Sequence edits to a minibinder against a (2Fe-2S) ferredoxin domain-containing protein

The binder covers a surface formed by a helix, neighbouring strands and adjoining loops of a (2Fe-2S) ferredoxin domain-containing protein from Oscillatoriales. Much of this patch is nonpolar, with acidic side chains along its edge. All structures and binding outcomes described here are computed predictions, not experimental measurements.

Target sequence: MTSDSEHQILICQNRTCRQQGSAQVLANGLANFKALSISDWTIRGTGCLGHCGSGPMILILPEEICCDRVQPEDISSLIQLVLLAKNKL

Starting binder, 91 residues: SSKKVMAEKFKKRLHKQLMDHFENKIKKFKGKSISAKALKEVYIIVKSFNDFAKEMIEKNGGELSEKLQKKMKDKRDDAKDSIDDILDEQQ

Folding the sequences together gives this model.
């Protein structure tokens, strides 16, 4: 699958964020997307987003929302926010 | 009916204005992050606006009266203020 979709959720996988649980955040995010069957979105791991001391960090594009302290149980609500913002047009 | 289409267009316009407001405020966070908790609070406010607007249109049979428009605009403005409060607390 190409990564040229308009919506991207980048989840930091640097060592500091992984120690804070970001691998599970990524796994939960991928599971959420699979369950929703949405094809114009990308969720993936990425390098440092800055602020790793306040991780797990994610970046939501194209809005450029940098979000900190993202626990594995939070990712579904954040995905719903993006869906609400875009799919309610 | 054309009345429902016009009411839905009005709702979508107000929703877009609310989301544009949020996105413009976020752009001023340059280099800063927002907590997952704060974003979840924003989600609740946006959903509350959409649910309110949907209920108002349904209750009025899809008609877009001046009174309905005023109620929906007031709710949008309340939502904008609530989002401002949340984002202003993010530091």
């Amino acid at each position: 699958m190409t990564s040229d979709s308009e919506h991207q959720i980048l989840i930091c996988q640097n060592r500091t964020c992984r120690q804070q649980g970001s691998a599970q955040v990524l796994a939960n995010g991928l599971a959420n997307f699979k369950a929703l069957s949405i094809s114009d979105w990308t969720i993936r791991g990425t390098g440092c987003l800055g602020h790793c001391g306040s991780g797990p960090m994610i970046l939501i594009l194209p809005e450029e929302i940098c979000c900190d302290r993202v626990q594995p149980e939070d990712i579904s609500s954040l995905i719903q926010l993006v869906l609400l913002a875009k799919n309610k047009l | 009916s054309s009345k429902k289409v016009m009411a839905e267009k009005f709702k979508k316009r107000l929703h877009k204005q609310l989301m544009d407001h949020f996105e413009n405020k976020i752009k001023k966070f340059k280099g800063k992050s927002i907590s997952a908790k704060a974003l979840k609070e924003v989600y609740i406010i946006v959903k509350s606006f959409n649910d309110f607007a949907k209920e108002m249109i349904e209750k009025n049979g899809g008609e877009l009266s001046e009174k309905l428009q005023k109620k929906m605009k007031d709710k949008r403005d309340d939502a904008k203020d609530s989002i401002d409060d949340i984002l202003d607390e993010q530091q």

In the starting model, binder helix 1 runs past target I65, A85, K88 and L89. A binder loop pairs its backbone with target C66 and D68, and helix 2 lies against the target helix from D74 to L84. Below, residues belong to the binder unless marked as the target's. Each candidate is built from, and compared with, the best design so far, initially the starting binder.

The first candidate, S1→G/H15→V, is level with the start by the score. Position 1 has no stable target contact in either form. In helix 1, H15 rests against target K88, whereas valine only grazes target L84. The contact with target K88 appears dispensable, and the edits are not kept.

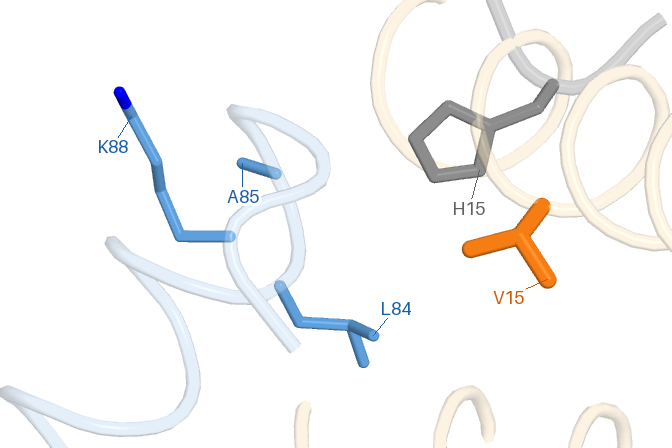
H15→V beside target L84, A85 and K88, with the old side chain gray, the new one orange and target residues blue. Each close-up shows one of several predicted models, with close polar atoms joined by dashes; the discussion ignores those that don't recur across predictions.

K12→W/S35→K/A36→V underperforms by a wide margin in silico. Tryptophan loses the hydrogen bond from K12 to the backbone of target L89, and K35 gives up the light contact of serine with target C67 and D68. At the start of helix 2, V36 still meets target V70 and D74, but the backbone hydrogen bond to target D68 is gone. A branched side chain may hold the backbones apart here, although the three edits cannot be separated.

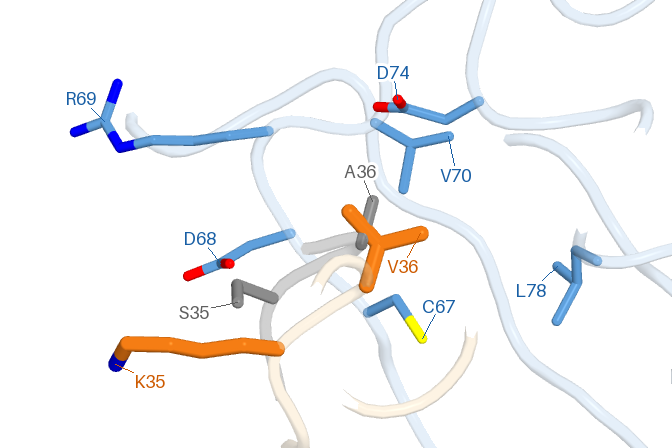
A36→V and S35→K near target C67, D68, V70 and D74.

With K32→F/I34→K, the candidate is far inferior by the score. No reliable bound arrangement is predicted, so there are no new contacts to interpret. Originally, K32 brushes target H51 and C66, while I34 forms backbone hydrogen bonds with target C66 and D68. Either edit could unsettle this loop.

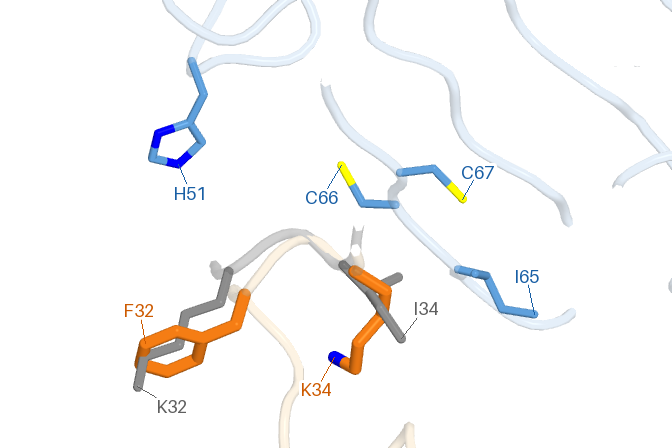
I34→K and K32→F near target H51, I65, C66 and C67.

The single edit I34→R underperforms in silico. Arginine keeps the backbone bonds to target C66 and D68, and K30 gains a salt bridge to target E64, while H15 leaves target K88. These contacts do not readily explain the decline. One possibility is that a branched, nonpolar side chain supports the extended loop better than a long, charged one.

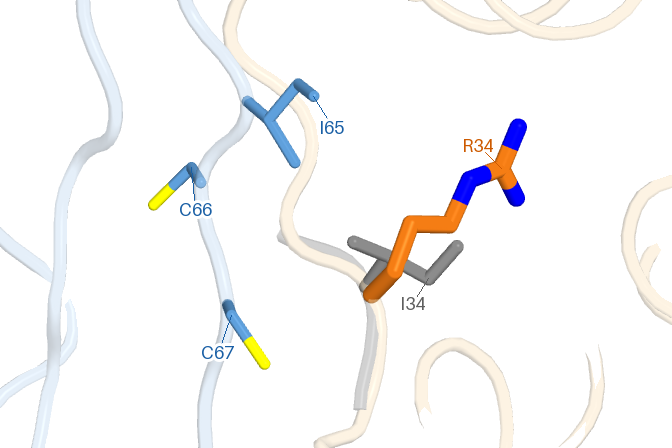
I34→R alongside target I65, C66 and C67.

K40→E leaves the score essentially unchanged. In helix 2, K40 forms a salt bridge with target D74 and lies against target S77. Glutamate puts a like charge near that aspartate, but also hydrogen-bonds to target S77 and touches target L81. The new contacts may offset the loss, or the salt bridge may contribute little. The starting binder is retained.

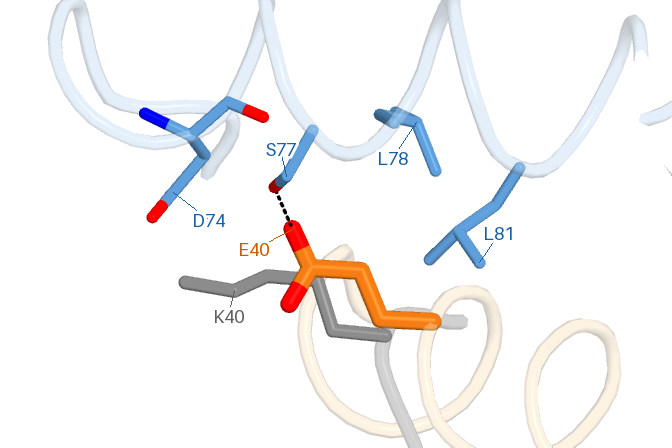
K40→E facing target D74, S77, L78 and L81.

A36→F/N50→W is markedly inferior by the score, and the model finds no dependable placement for it. N50, further along helix 2, originally makes only glancing contact with target L84. A36 sits against target V70 and D74, with its backbone bonded to target D68. A phenyl ring probably cannot fit so close an approach, though tryptophan may share the blame.

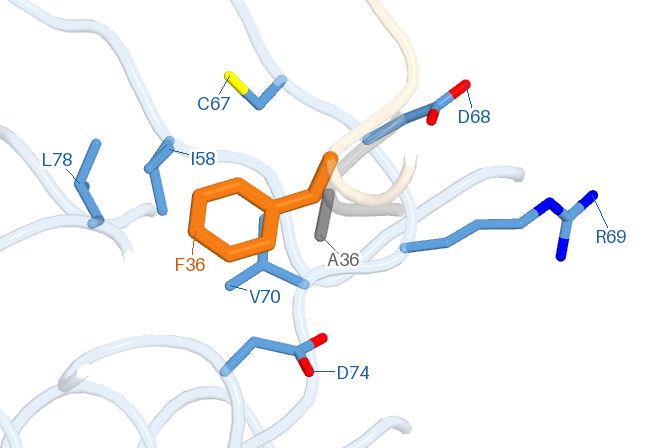
A36→F among target C67, D68, V70, D74 and L78.

The candidate K12→R/L39→A/K40→P strongly underperforms in silico and also lacks a credible docked structure. Arginine preserves the charge at position 12, but alanine removes most of the side chain that fits among target C67, L78 and L81. Proline cannot donate a backbone hydrogen bond and may distort helix 2. Both are plausible causes, and neither is isolated.

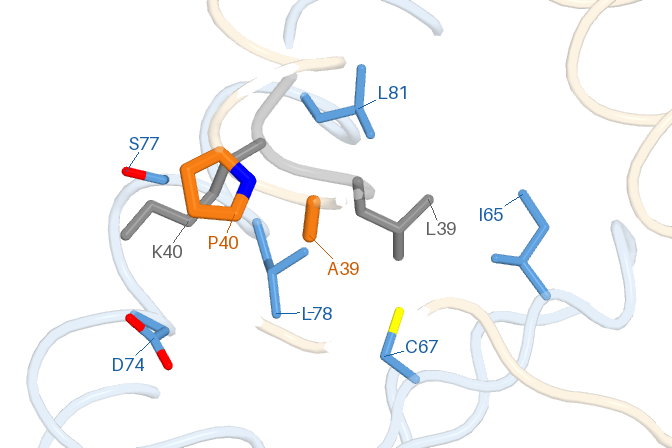
L39→A and K40→P opposite target C67, D74, S77, L78 and L81.

For K12→L/F22→K/S33→T, the score is comparable to that of the start. L12 loses the hydrogen bond to target L89, and K22 lacks the contact that phenylalanine makes with target I65. In the loop, T33 keeps serine's contacts with target C66 and D68, including the hydrogen bond to the latter, and also reaches target H51 and M57. Gains may balance losses, and none of the edits is adopted.

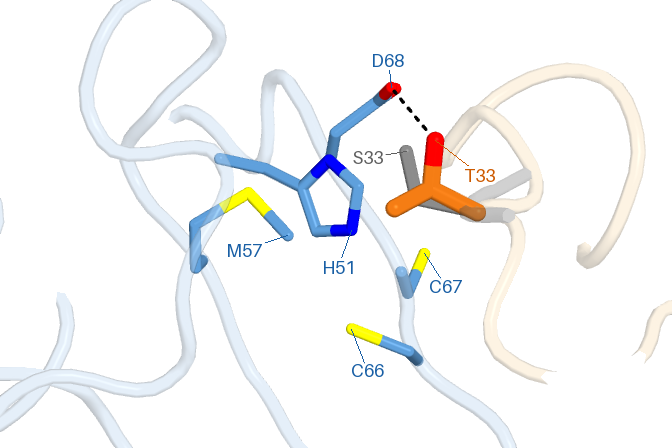
S33→T beside target H51, M57, C66 and D68.

I26→M/K40→H performs about as well as the start in silico. Methionine takes over the contact with target I65 from helix 1. Histidine exchanges the salt bridge to target D74 for a hydrogen bond to target S77. As with glutamate, position 40 seems able to do without lysine. The starting binder remains the best design so far.

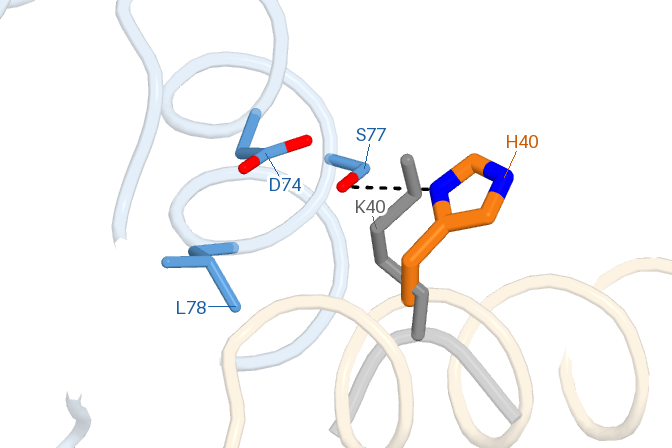
K40→H next to target D74, S77 and L78.

E23→L/L39→M is superior by the score. In helix 1, E23 lies close to the like charge of target E63; leucine removes that pairing and settles against target A85. M39 meets the same target C67, L78 and L81 as leucine, while F22 moves from target I65 to target L81, which V42 now also touches. Replacing repulsion with nonpolar contact is the likelier explanation, although this pair alone cannot establish it. Both edits are carried forward.

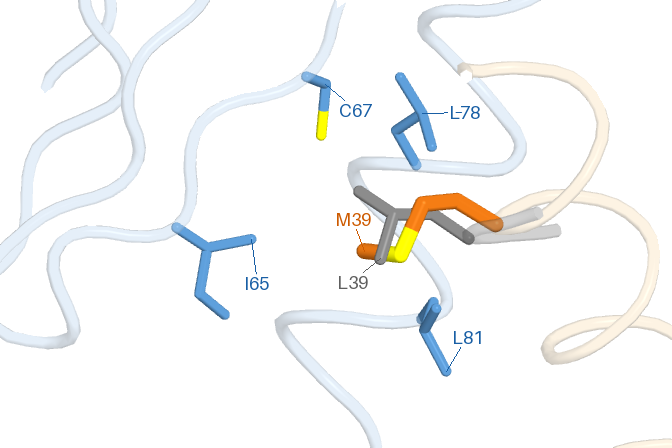
L39→M among target I65, C67, L78 and L81.

On that background, I26→T outperforms the best design so far in silico. Both residues lie against target I65, and no new contact accounts for the gain. Threonine is smaller and more polar but still branched, which may suit a tight or partly exposed site. T26 is kept.

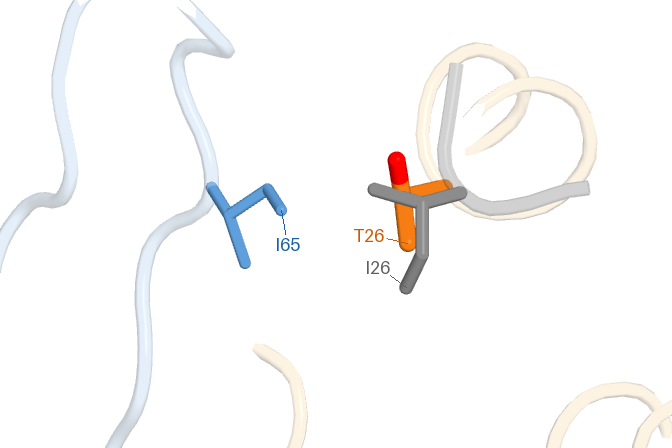
I26→T against target I65.

M6→A/T26→V/N50→L makes no appreciable difference to the score. Position 6 has no lasting target contact, V26 still meets target I65, and L50 makes fuller contact with target L84 than asparagine does. Valine resembles threonine in shape, hinting that size matters more than the hydroxyl at position 26, although the other edits could mask a difference. This candidate is set aside.

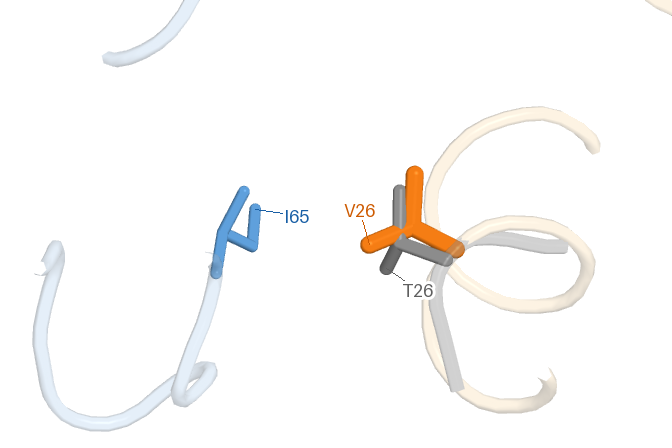
T26→V against target I65.

E63→K, which alters the binder's own E63 and not the target's, is neutral in silico. Neither side chain of this loop residue makes a sustained target contact, consistent with a charge reversal having little effect. The edit is not retained.

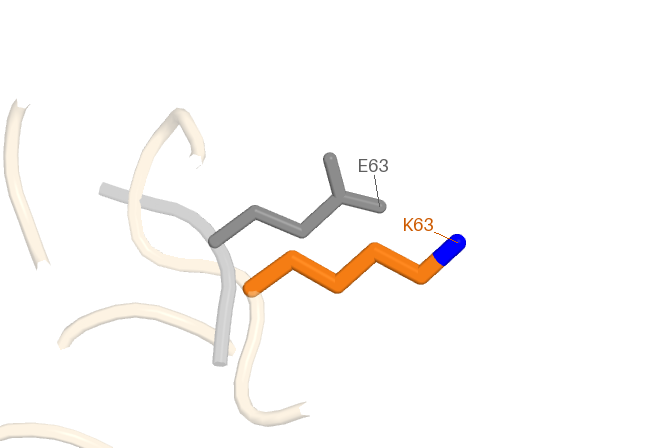
Binder E63→K, with no target residue near enough to be drawn.

By the score, L23→Y/T26→L/K32→W is greatly inferior to the best design so far. Y23 extends beyond target A85 to target E63 and I65, L26 stays on target I65, and W32 leans on target H51 where lysine only skimmed target C66. Y43 loses target S77. The bulkier residues may crowd the interface, but no single cause is evident, and added contacts clearly do not guarantee better predicted binding.

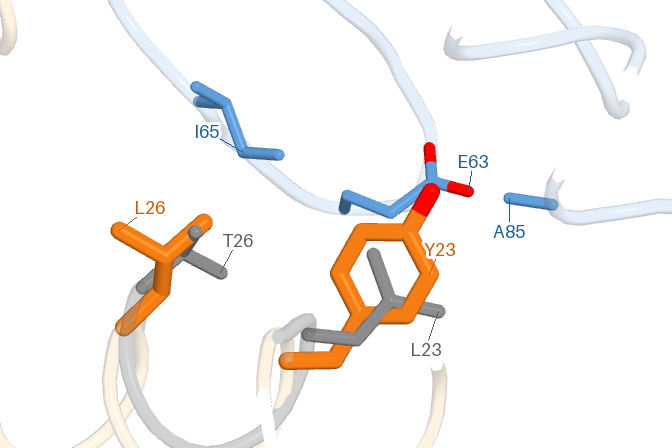
L23→Y and T26→L near target E63, I65 and A85.

The reversion M39→L matches the best design so far in silico. Either side chain fits among target C67, L78 and L81, so this site appears to accept both aliphatic shapes. The result also points to E23→L as the source of the earlier paired gain. M39 stays in place.

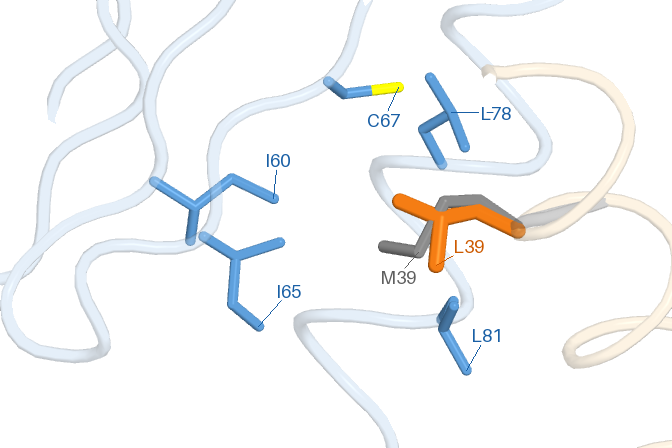
M39→L among target I60, I65, C67, L78 and L81.

K9→A/N50→L is likewise on a par by the score. Position 9 in helix 1 does not engage the target as lysine or alanine. L50 again turns a marginal touch on target L84 into proper nonpolar contact, without an evident benefit, and neither edit is taken up.

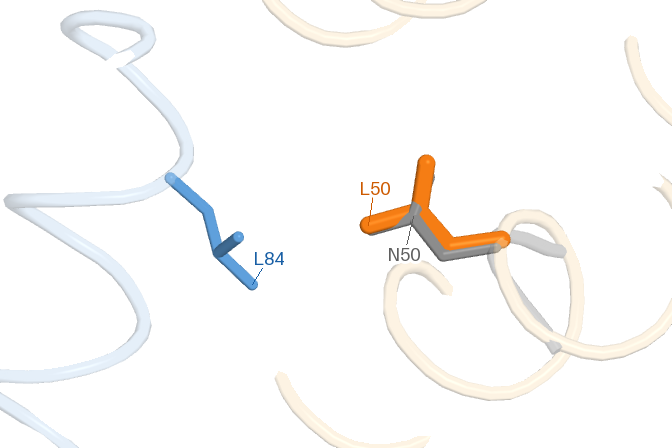
N50→L beside target L84.

F22→M/L23→A/I34→D underperforms severely in silico. The binder shifts on the target, and position 34 loses its backbone bonds to target C66 and D68. M22 no longer lies on target L81, and A23 meets target E63 instead of target A85. In helix 2, V42 also leaves target L81. Aspartate favors extended backbones poorly and could be repelled by target D68, but reduced nonpolar contact from helix 1 may contribute too.

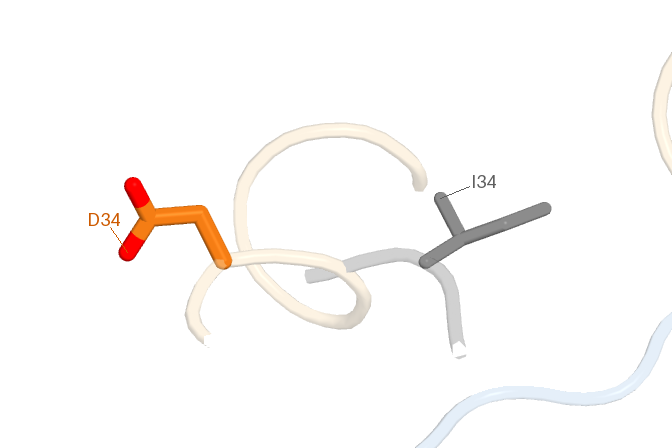
I34→D with the old binder laid onto the new pose and no target residue close enough to be drawn.

The combination M19→F/T26→L/Y43→R is much inferior by the score. F19 adds target L81 to methionine's contact with target A85, while L23 loses target A85 and V42 loses target L81. L26 remains on target I65. In helix 2, R43 hydrogen-bonds to target Q80 but abandons target L84, which tyrosine covers. A charged chain may be a poor substitute for a ring over these leucines, though the two enlarged residues in helix 1 could equally be responsible.

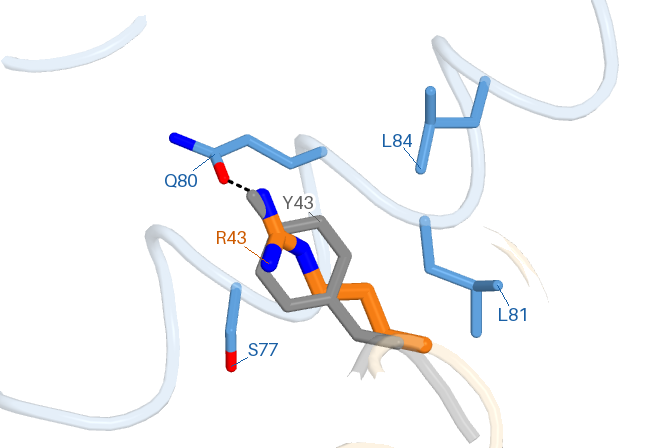
Y43→R facing target S77, Q80, L81 and L84.

F22→Y/M39→L/N50→L outperforms the best design so far in silico. Y22 keeps an aromatic ring on target L81, L39 preserves the contacts with target C67, L78 and L81, and L50 joins M19 in newly packing against target L84. M39→L alone and both earlier candidates containing N50→L were neutral, which suggests a role for tyrosine or for the combination. F22→Y is not tested alone, so the credit remains uncertain. All three edits are kept.

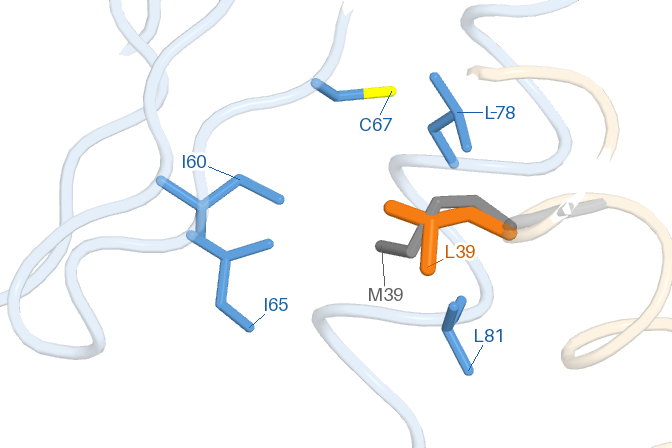
M39→L surrounded by target I60, I65, C67, L78 and L81.

This candidate is the best overall, differing from the start by F22→Y/E23→L/I26→T/N50→L. It is far superior to the start by the score, and its interface is predicted with confidence.

Final binder: SSKKVMAEKFKKRLHKQLMDHYLNKTKKFKGKSISAKALKEVYIIVKSFLDFAKEMIEKNGGELSEKLQKKMKDKRDDAKDSIDDILDEQQ

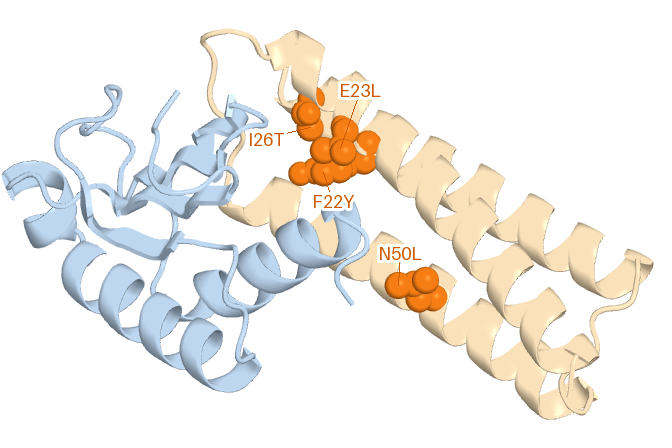
The final complex, with the target pale blue, the binder pale orange and side chains that differ from the start as orange spheres.

For this target, the predictions favor nonpolar coverage of target L78, L81, L84 and A85, combined with backbone pairing to target C66 and D68. The coverage comes from leucine or methionine at binder position 39, aromatic rings at 22 and 43, and M19, L23, V42 and L50. The pairing is best supported by isoleucine at 34 and a small alanine at 36, with a hydroxyl at 33 bonding to target D68. Beside target I65, a compact branched residue such as T26 is preferred. Position 40 tolerates varied polar side chains despite its salt bridge to target D74.

The predictions disfavor charge at position 34 and, by inference, an acid at 23 near target E63. Bulk at 32 or 36, leucine at 26, alanine at 39, proline at 40 and arginine at 43 appear only in poorly performing combinations, so they warrant caution without being individually shown to harm predicted binding.